Interviewer: The target is the restriction-modification system control element Bcll, from Pseudomonadota: MKEAQSTESIPEIRLRFAQNLRTLRRLKNISQEELAFSAGISRVYLSDVERGNRAVTIDVMGKLAVGLDVDLVVLLDKNPLQHLA

The starting nanobody, numbered sequentially, is: EVQLVESGGGLVQPGGSLRLSCAASGFFIIIFGMSWVRQAPGKGLEWVSYITPFGGDTNYADSVKGRFTISRDNSKNTLYLQMNSLRAEDTASYYCARRKGYSPLYDVWGQGTLVTVSS

Modelled complex:
């Protein structure tokens, strides 16, 4: 259970990763269950990550990038999908 | 709905050049790893080249390095294979293939385009 916490917002980089992860996963038609399985994490954990509710390690980020078949730098890019209409 | 269609094959003399195209529909080509794979008459499949999603890092089979170039044009949603210095052993049906997400397997294939290198 979480304590009452600070008024700080979700860090920008966490939100960026979460949004890029979810968007790319959906565009590739990969379910949360499929990606979580390939990354060795639970679907519930992945759901938390995609909402920005989990501070993930670099190792977990790497496993997710592998599961999506992209370089991790894509998931950290400010505008990875800028060339899509 | 998801489709790959190759074109550009034909008859060419040894030493000649051809450019193959692979038009994709139903998905954005930039987000998937893509390969060219060929099959010579009566032989098995031989991987030719691969391009990574987004950044576009490329890899080639030793048999084609320095002669073939894989590329893509994301605005046309099309993959290309530029084939230079063609040899008789390059005679084959050439297929483009989309790599399935976390797996090295290909889940979408074109019907192929025939390249014949002959005097």
């Amino acid at each position: 259970m979480k304590e009452a916490q600070s008024t700080e917002s979700i860090p920008e980089i966490r939100l960026r990763f979460a949004q890029n992860l979810r968007t790319l996963r959906r565009l590739k038609n990969i379910s949360q269950e499929e990606l979580a399985f390939s990354a060795g994490i639970s679907r519930v954990y992945l759901s938390d990550v995609e909402r920005g509710n989990r501070a993930v390690t670099i190792d977990v980020m790497g496993k997710l990038a592998v599961g999506l078949d992209v370089d991790l730098v894509v998931l950290l890019d400010k505008n990875p999908l800028q060339h899509l209409a | 709905e998801v489709q790959l269609v190759e074109s550009g094959g034909g008859l060419v003399q040894p030493g000649g050049s051809l450019r193959l195209s692979c038009a994709a529909s139903g998905f954005f080509i930039i987000i998937f790893g893509m390969s060219w794979v060929r099959q010579a008459p009566g032989k098995g499949l031989e991987w030719v080249s691969y391009i990574t999603p987004f950044g576009g890092d490329t890899n080639y089979a030793d048999s084609v390095k320095g002669r073939f170039t894989i590329s893509r044009d994301n605005s046309k949603n099309t993959l290309y294979l530029q084939m230079n210095s063609l040899r008789a052993e390059d005679t084959a049906s050439y297929y483009c293939a989309r790599r399935k997400g976390y797996s090295p397997l290909y889940d979408v294939w074109g019907q192929g385009t025939l390249v014949t290198v002959s005097s």

Designer: All structures and outcomes here come from a prediction model, and real binding may differ.

Interviewer: What does proline in place of Gly101 do in the binder's CDR3?

Designer: Predicted affinity is far lower. Gly101 grazes the target's Ile30, Gly67 and Asp69, while the mutant has no reliable docking position. Proline probably restricts a backbone that needs glycine's freedom.

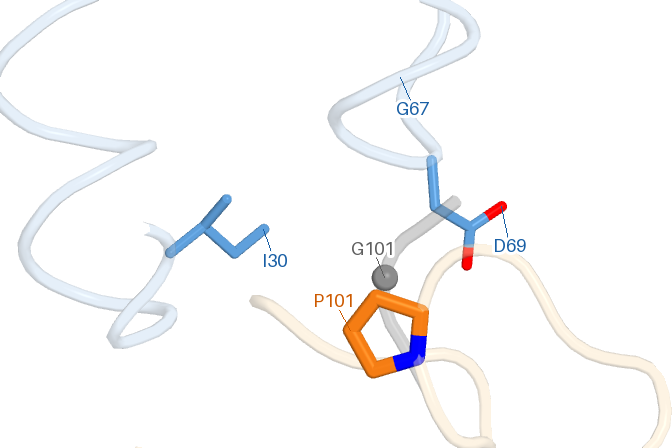
Proline in place of Gly101 near target Ile30, Gly67 and Asp69, with old side chains gray, new ones orange and target residues blue. Only one of the repeated predictions is pictured each time, with dashes for its possible hydrogen bonds; some don't hold up in repeat predictions, and the text doesn't count them.

Interviewer: And valine in place of Gly101, with aspartate in place of Phe32 in CDR1?

Designer: That mutant ranks far lower and cannot be placed with confidence. Phe32 normally rests against the target's Lys28. Losing that ring or crowding position 101 could be responsible.

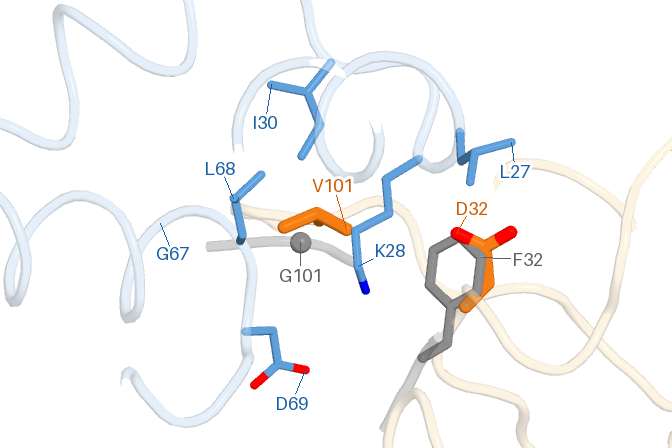
Valine at 101 and aspartate at 32, with target Lys28, Ile30, Gly67 and Asp69.

Interviewer: In CDR2, how does tyrosine in place of Phe54 fare?

Designer: It is a poorer predicted binder. Phe54 sits among the target's Leu24, Val70, Val74 and Leu81, and with tyrosine the pose becomes uncertain. This greasy patch likely offers the added hydroxyl no partner.

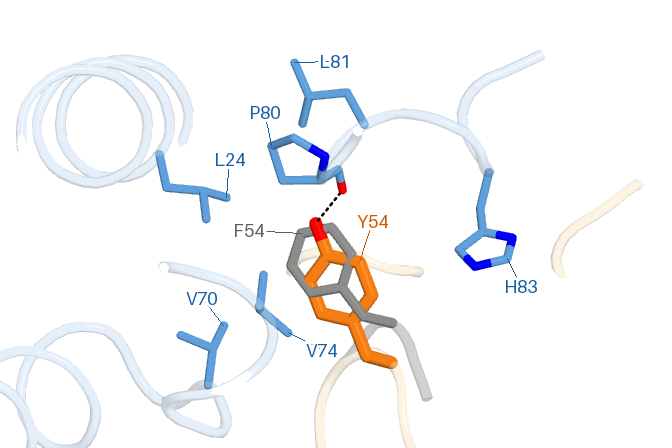
Tyrosine at 54, with target Leu24, Val70, Val74 and Leu81.

Interviewer: What about isoleucine in place of Phe54?

Designer: It also ranks lower, again without a dependable pose. Being hydrophobic seems insufficient: a shorter, branched side chain may not span the patch as the flat ring does.

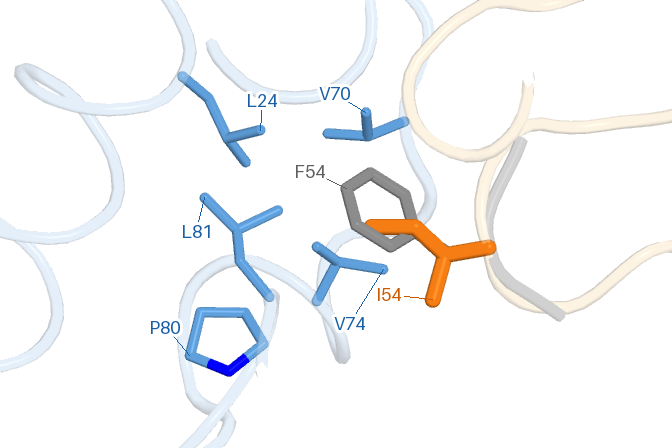
Isoleucine at 54, with target Leu24, Val70, Val74 and Leu81.

Interviewer: And tyrosine in place of Phe32?

Designer: Predicted affinity is about the same, so the template, our best design so far, keeps phenylalanine. Either ring lies against the target's Lys28, and the hydroxyl appears to be tolerated here.

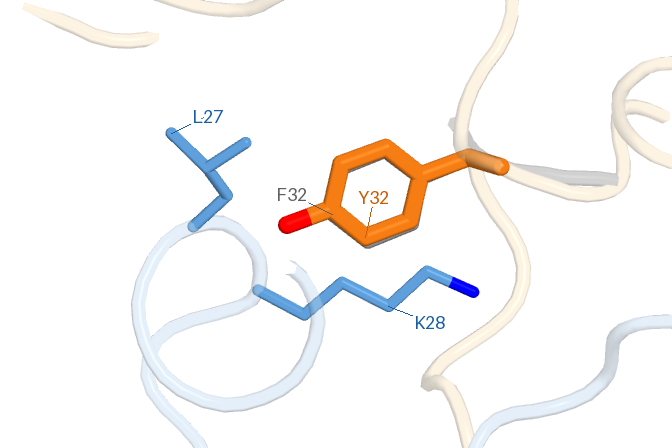
Tyrosine at 32, with target Leu27 and Lys28.

Interviewer: What happens with arginine in place of Gly33, in CDR1?

Designer: There is a large predicted gain, and this becomes the template. Glycine hardly reaches the target's Asp69, whereas arginine lies against it and forms a salt bridge. The binder's Lys100 also gains a hydrogen bond to the backbone of target Asn29. The new charge pairing plausibly helps.

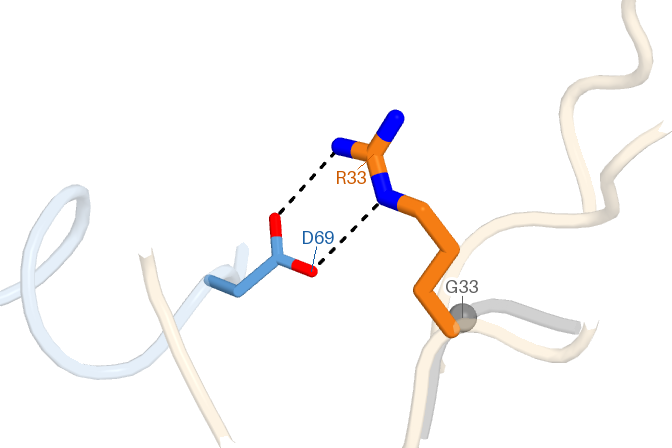
Arginine at 33, with target Asp69.

Interviewer: In CDR3, what about lysine in place of Arg99 and glycine in place of Tyr102?

Designer: The mutant is predicted to bind better, and both mutations are carried forward. Arg99, which bridged to target Asp69 at the start, has no lasting contact in the Arg33 template, and neither does lysine. Gly102 gives up tyrosine's packing on target Val66 and Gly67 but keeps the backbone hydrogen bond to Gly67. The binder's Ile31 also loses target Leu24. These contacts don't explain the gain, and neither mutation can be credited alone.

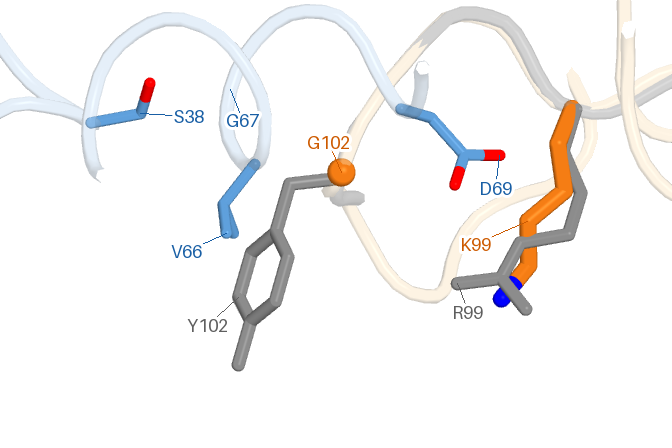
Lysine at 99 and glycine at 102, with target Val66, Gly67 and Asp69.

Interviewer: How about leucine in place of Phe32, plus arginine in place of Lys100?

Designer: The predicted loss is large. In the template, Phe32 meets the target's Lys28, while Lys100 lies on target Ile30 and forms a salt bridge with Glu34. Although arginine keeps the charge, the mutant has no trustworthy pose.

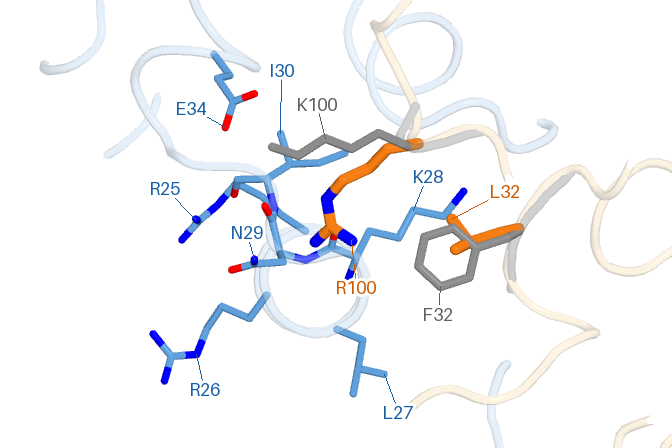
Leucine at 32 and arginine at 100, overlaid on the template's pose, with target Lys28, Ile30 and Glu34.

Interviewer: And leucine in place of Phe32 alone?

Designer: It too ranks far lower, with no settled pose. Leucine is enough to cause such a loss, so Arg100's effect stays unknown. Since tyrosine is tolerated, the target's Lys28 seems to favor an aromatic face.

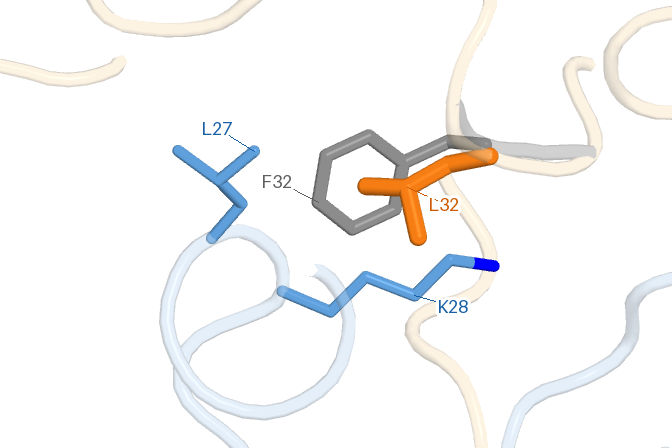
Leucine at 32, overlaid on the template's pose, with target Leu27 and Lys28.

Interviewer: What if we put glycine in place of Arg33 and tyrosine in place of Gly102?

Designer: That is a much poorer predicted binder. The salt bridge from position 33 to target Asp69 disappears. Tyr102 touches target Val66 but lacks the backbone hydrogen bond to Gly67, and Lys100 leaves target Ile30. This mutant alone cannot apportion the loss.

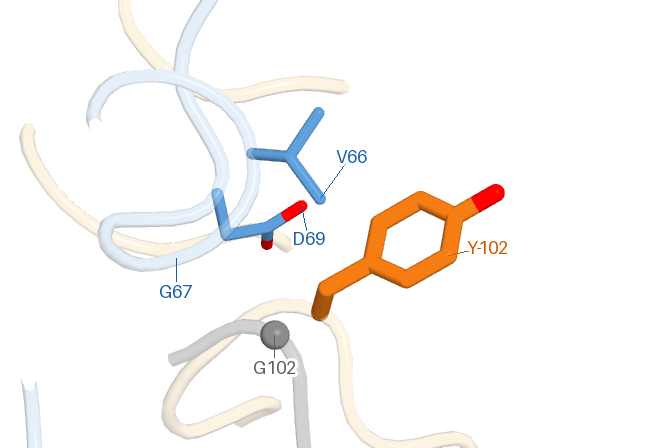
Tyrosine at 102, with target Val66, Gly67 and Asp69.

Interviewer: What does threonine in place of Ile31 do in CDR1?

Designer: Predicted affinity is much lower. Ile31 nestles against the target's Leu27 and Lys28, and its backbone hydrogen-bonds to Lys28. The mutant's placement is uncertain, perhaps because smaller, polar threonine covers that nonpolar surface poorly.

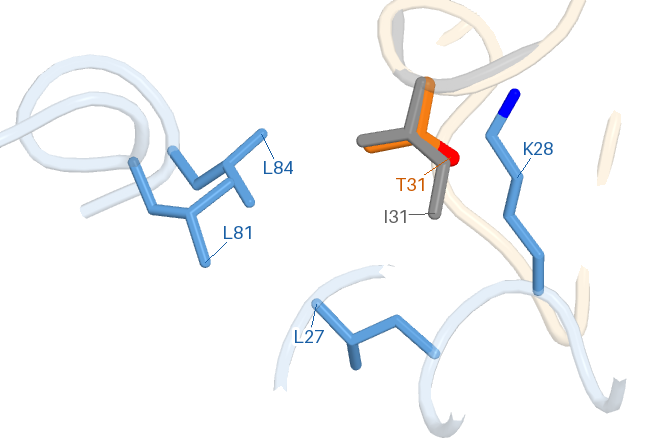
Threonine at 31, overlaid on the template's pose, with target Leu27 and Lys28.

Interviewer: And glycine in place of Arg33 by itself?

Designer: It ranks about level, and the template keeps arginine. The salt bridge goes, but the binder's Tyr50 hydrogen-bonds to target Asp69 while Pro53 and Lys99 close against it, apparently compensating. So Arg33's value depends on its surroundings, and the double mutant's loss points to Tyr102, at least when arginine is absent.

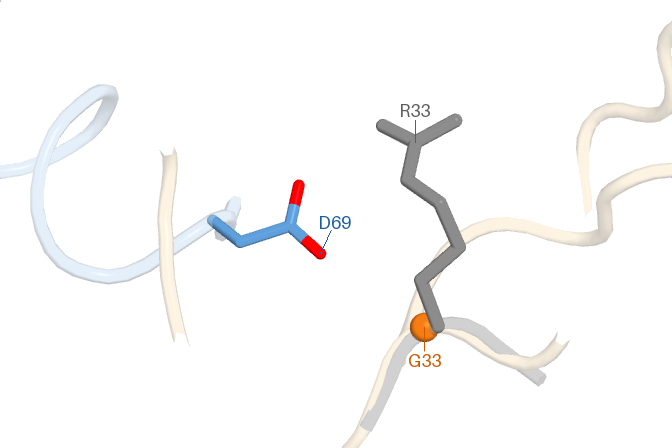
Glycine at 33, with target Asp69.

Interviewer: What about methionine in place of Gly101?

Designer: It is predicted to bind far worse. Methionine leans on the target's Ile30, which glycine only brushes. Meanwhile, Lys100 loses target Ile30 and Glu34, and Gly102 loses its bond to target Gly67. The side chain seems to displace its neighbors in the loop.

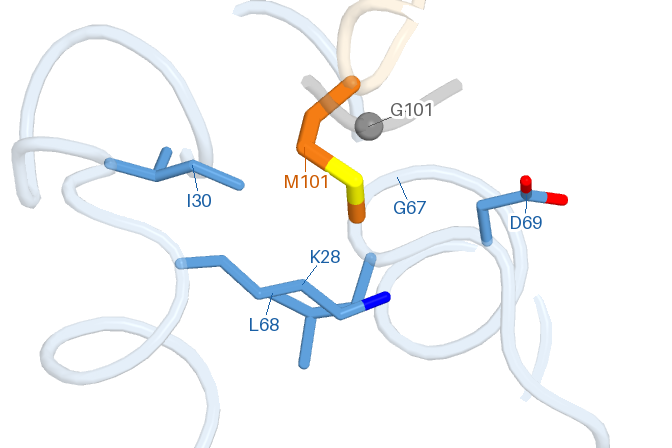
Methionine at 101, with target Ile30, Gly67, Leu68 and Asp69.

Interviewer: And leucine in place of Ile31, with glycine in place of Arg33?

Designer: The pair brings a large predicted loss. Leu31 keeps target Leu27 and the backbone bond to Lys28, but no longer packs against Lys28. Tyr50, Pro53 and Lys99 again cover for arginine at target Asp69, yet Phe54 loses target Leu81 and Lys100 loses target Ile30. As Gly33 alone changes little, leucine's different branching is the likelier cause.

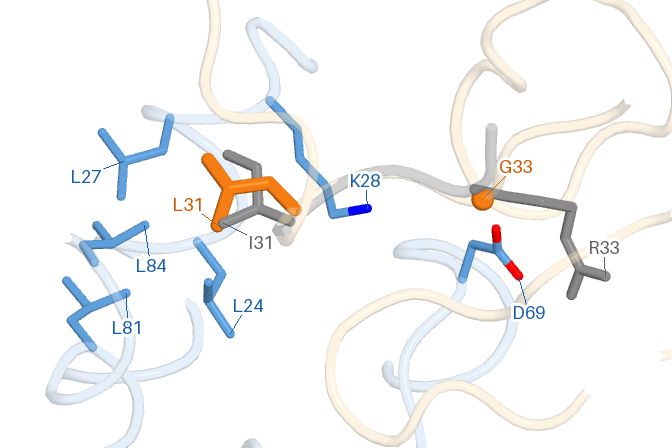
Leucine at 31 and glycine at 33, with target Leu27, Lys28, Asp69 and Leu81.

Interviewer: How does alanine in place of Pro53 fare, in CDR2?

Designer: Predicted affinity is higher, making this the template. Proline skims the target's Lys28, Asp69 and Val70, and alanine only Asp69 and Val70, so contacts don't account for it. A freer backbone might help neighboring Phe54 settle.

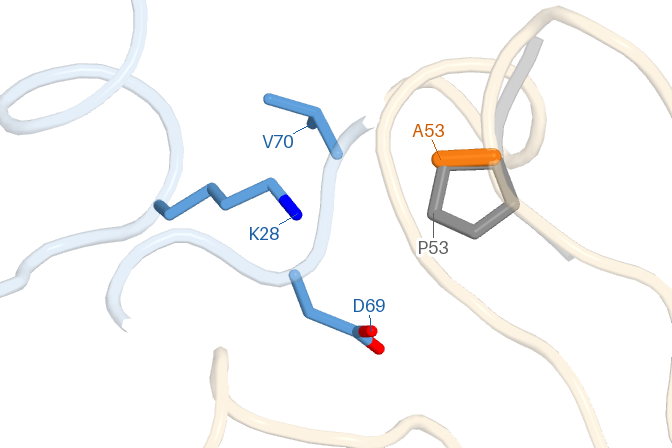
Alanine at 53, with target Lys28, Asp69 and Val70.

Interviewer: What about glutamine in place of Arg33?

Designer: It ranks lower. Neutral glutamine scarcely meets the target's Asp69, and Lys99 takes over the salt bridge. That substitute seems insufficient here, though the contacts leave unclear why glycine was tolerated in the previous template.

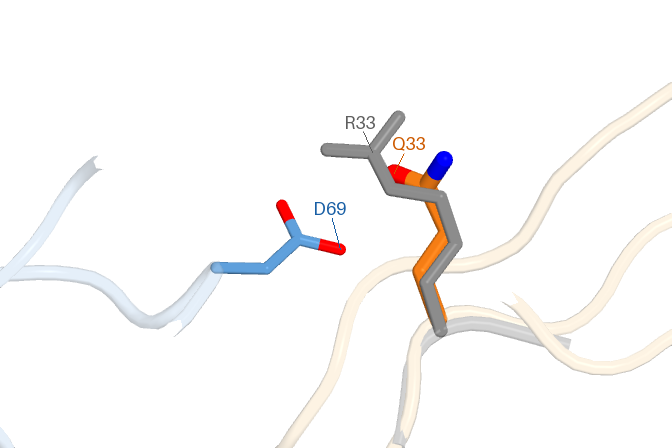
Glutamine at 33, with target Asp69.

Interviewer: And tyrosine in place of Lys100, with tryptophan in place of Gly102?

Designer: The mutant is predicted to bind worse. Tyr100 keeps target Ile30 but trades the Glu34 salt bridge for a hydrogen bond. Trp102 adds packing on target Ser38 and Gly67 and retains the backbone bond. Either the lost charge or the added bulk could be costly.

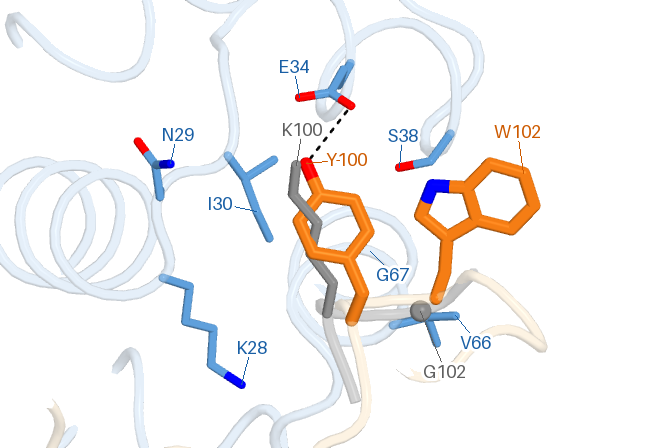
Tyrosine at 100 and tryptophan at 102, with target Ile30, Glu34, Ser38 and Gly67.

Interviewer: What does leucine in place of Gly101 do?

Designer: It ranks far lower. Leucine presses on the target's Lys28, Ile30, Leu68 and Asp69, and the binder's Ile30 and Ile31 gain contact with target Leu84 and Lys28, respectively. But as with methionine, Lys100 and Gly102 lose their partners, which the extra packing apparently cannot offset.

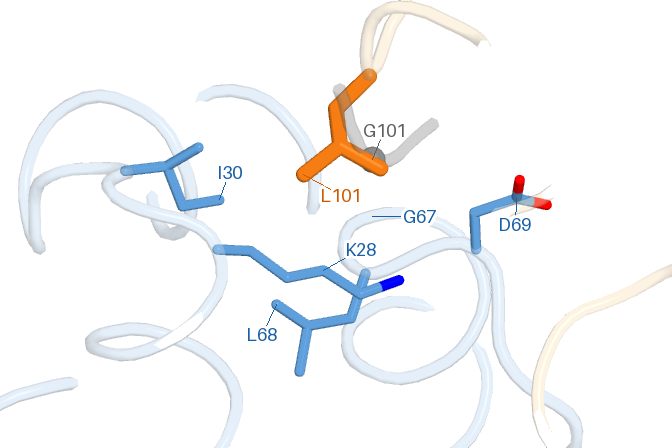
Leucine at 101, with target Lys28, Ile30, Leu68 and Asp69.

Interviewer: Which design is best overall?

Designer: The template carrying Arg33, Ala53, Lys99 and Gly102, which ranks far higher than the start and has a confidently predicted interface: EVQLVESGGGLVQPGGSLRLSCAASGFFIIIFRMSWVRQAPGKGLEWVSYITAFGGDTNYADSVKGRFTISRDNSKNTLYLQMNSLRAEDTASYYCARKKGGSPLYDVWGQGTLVTVSS

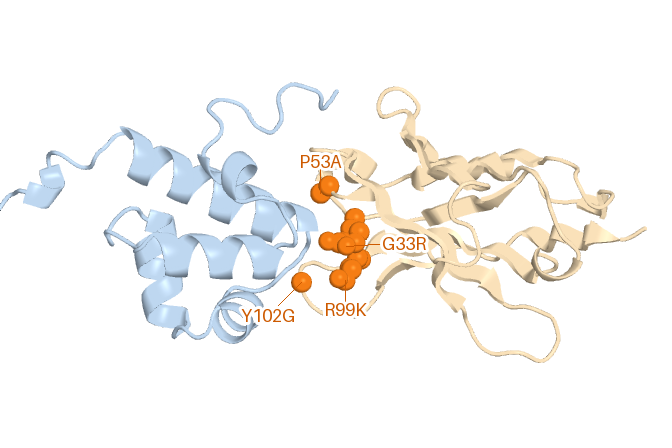
The final complex, with the target pale blue, the binder pale orange and side chains changed from the start as orange spheres.

Interviewer: So what does this target want from a binder?

Designer: The predictions favor phenylalanine at binder position 54 for the target's Leu24, Val70, Val74 and Leu81. In CDR1 they favor isoleucine at 31, against target Leu27 and Leu84 with a backbone bond to Lys28, and an aromatic ring at 32 over Lys28. Phe28 also covers target Leu84, though it is never varied.

Positive charges suit the target's acidic residues: Arg33 for Asp69, although neighbors can sometimes compensate, and Lys100 for Glu34, although it is never changed alone. Small residues are favored elsewhere, with alanine at 53, glycine at 101 and probably glycine at 102, whose backbone bonds to target Gly67.

The predictions argue against tyrosine or isoleucine at 54, replacing Ile31, losing the ring at 32, and any proline or bulk at 101, where added contacts come at the expense of the loop's existing ones.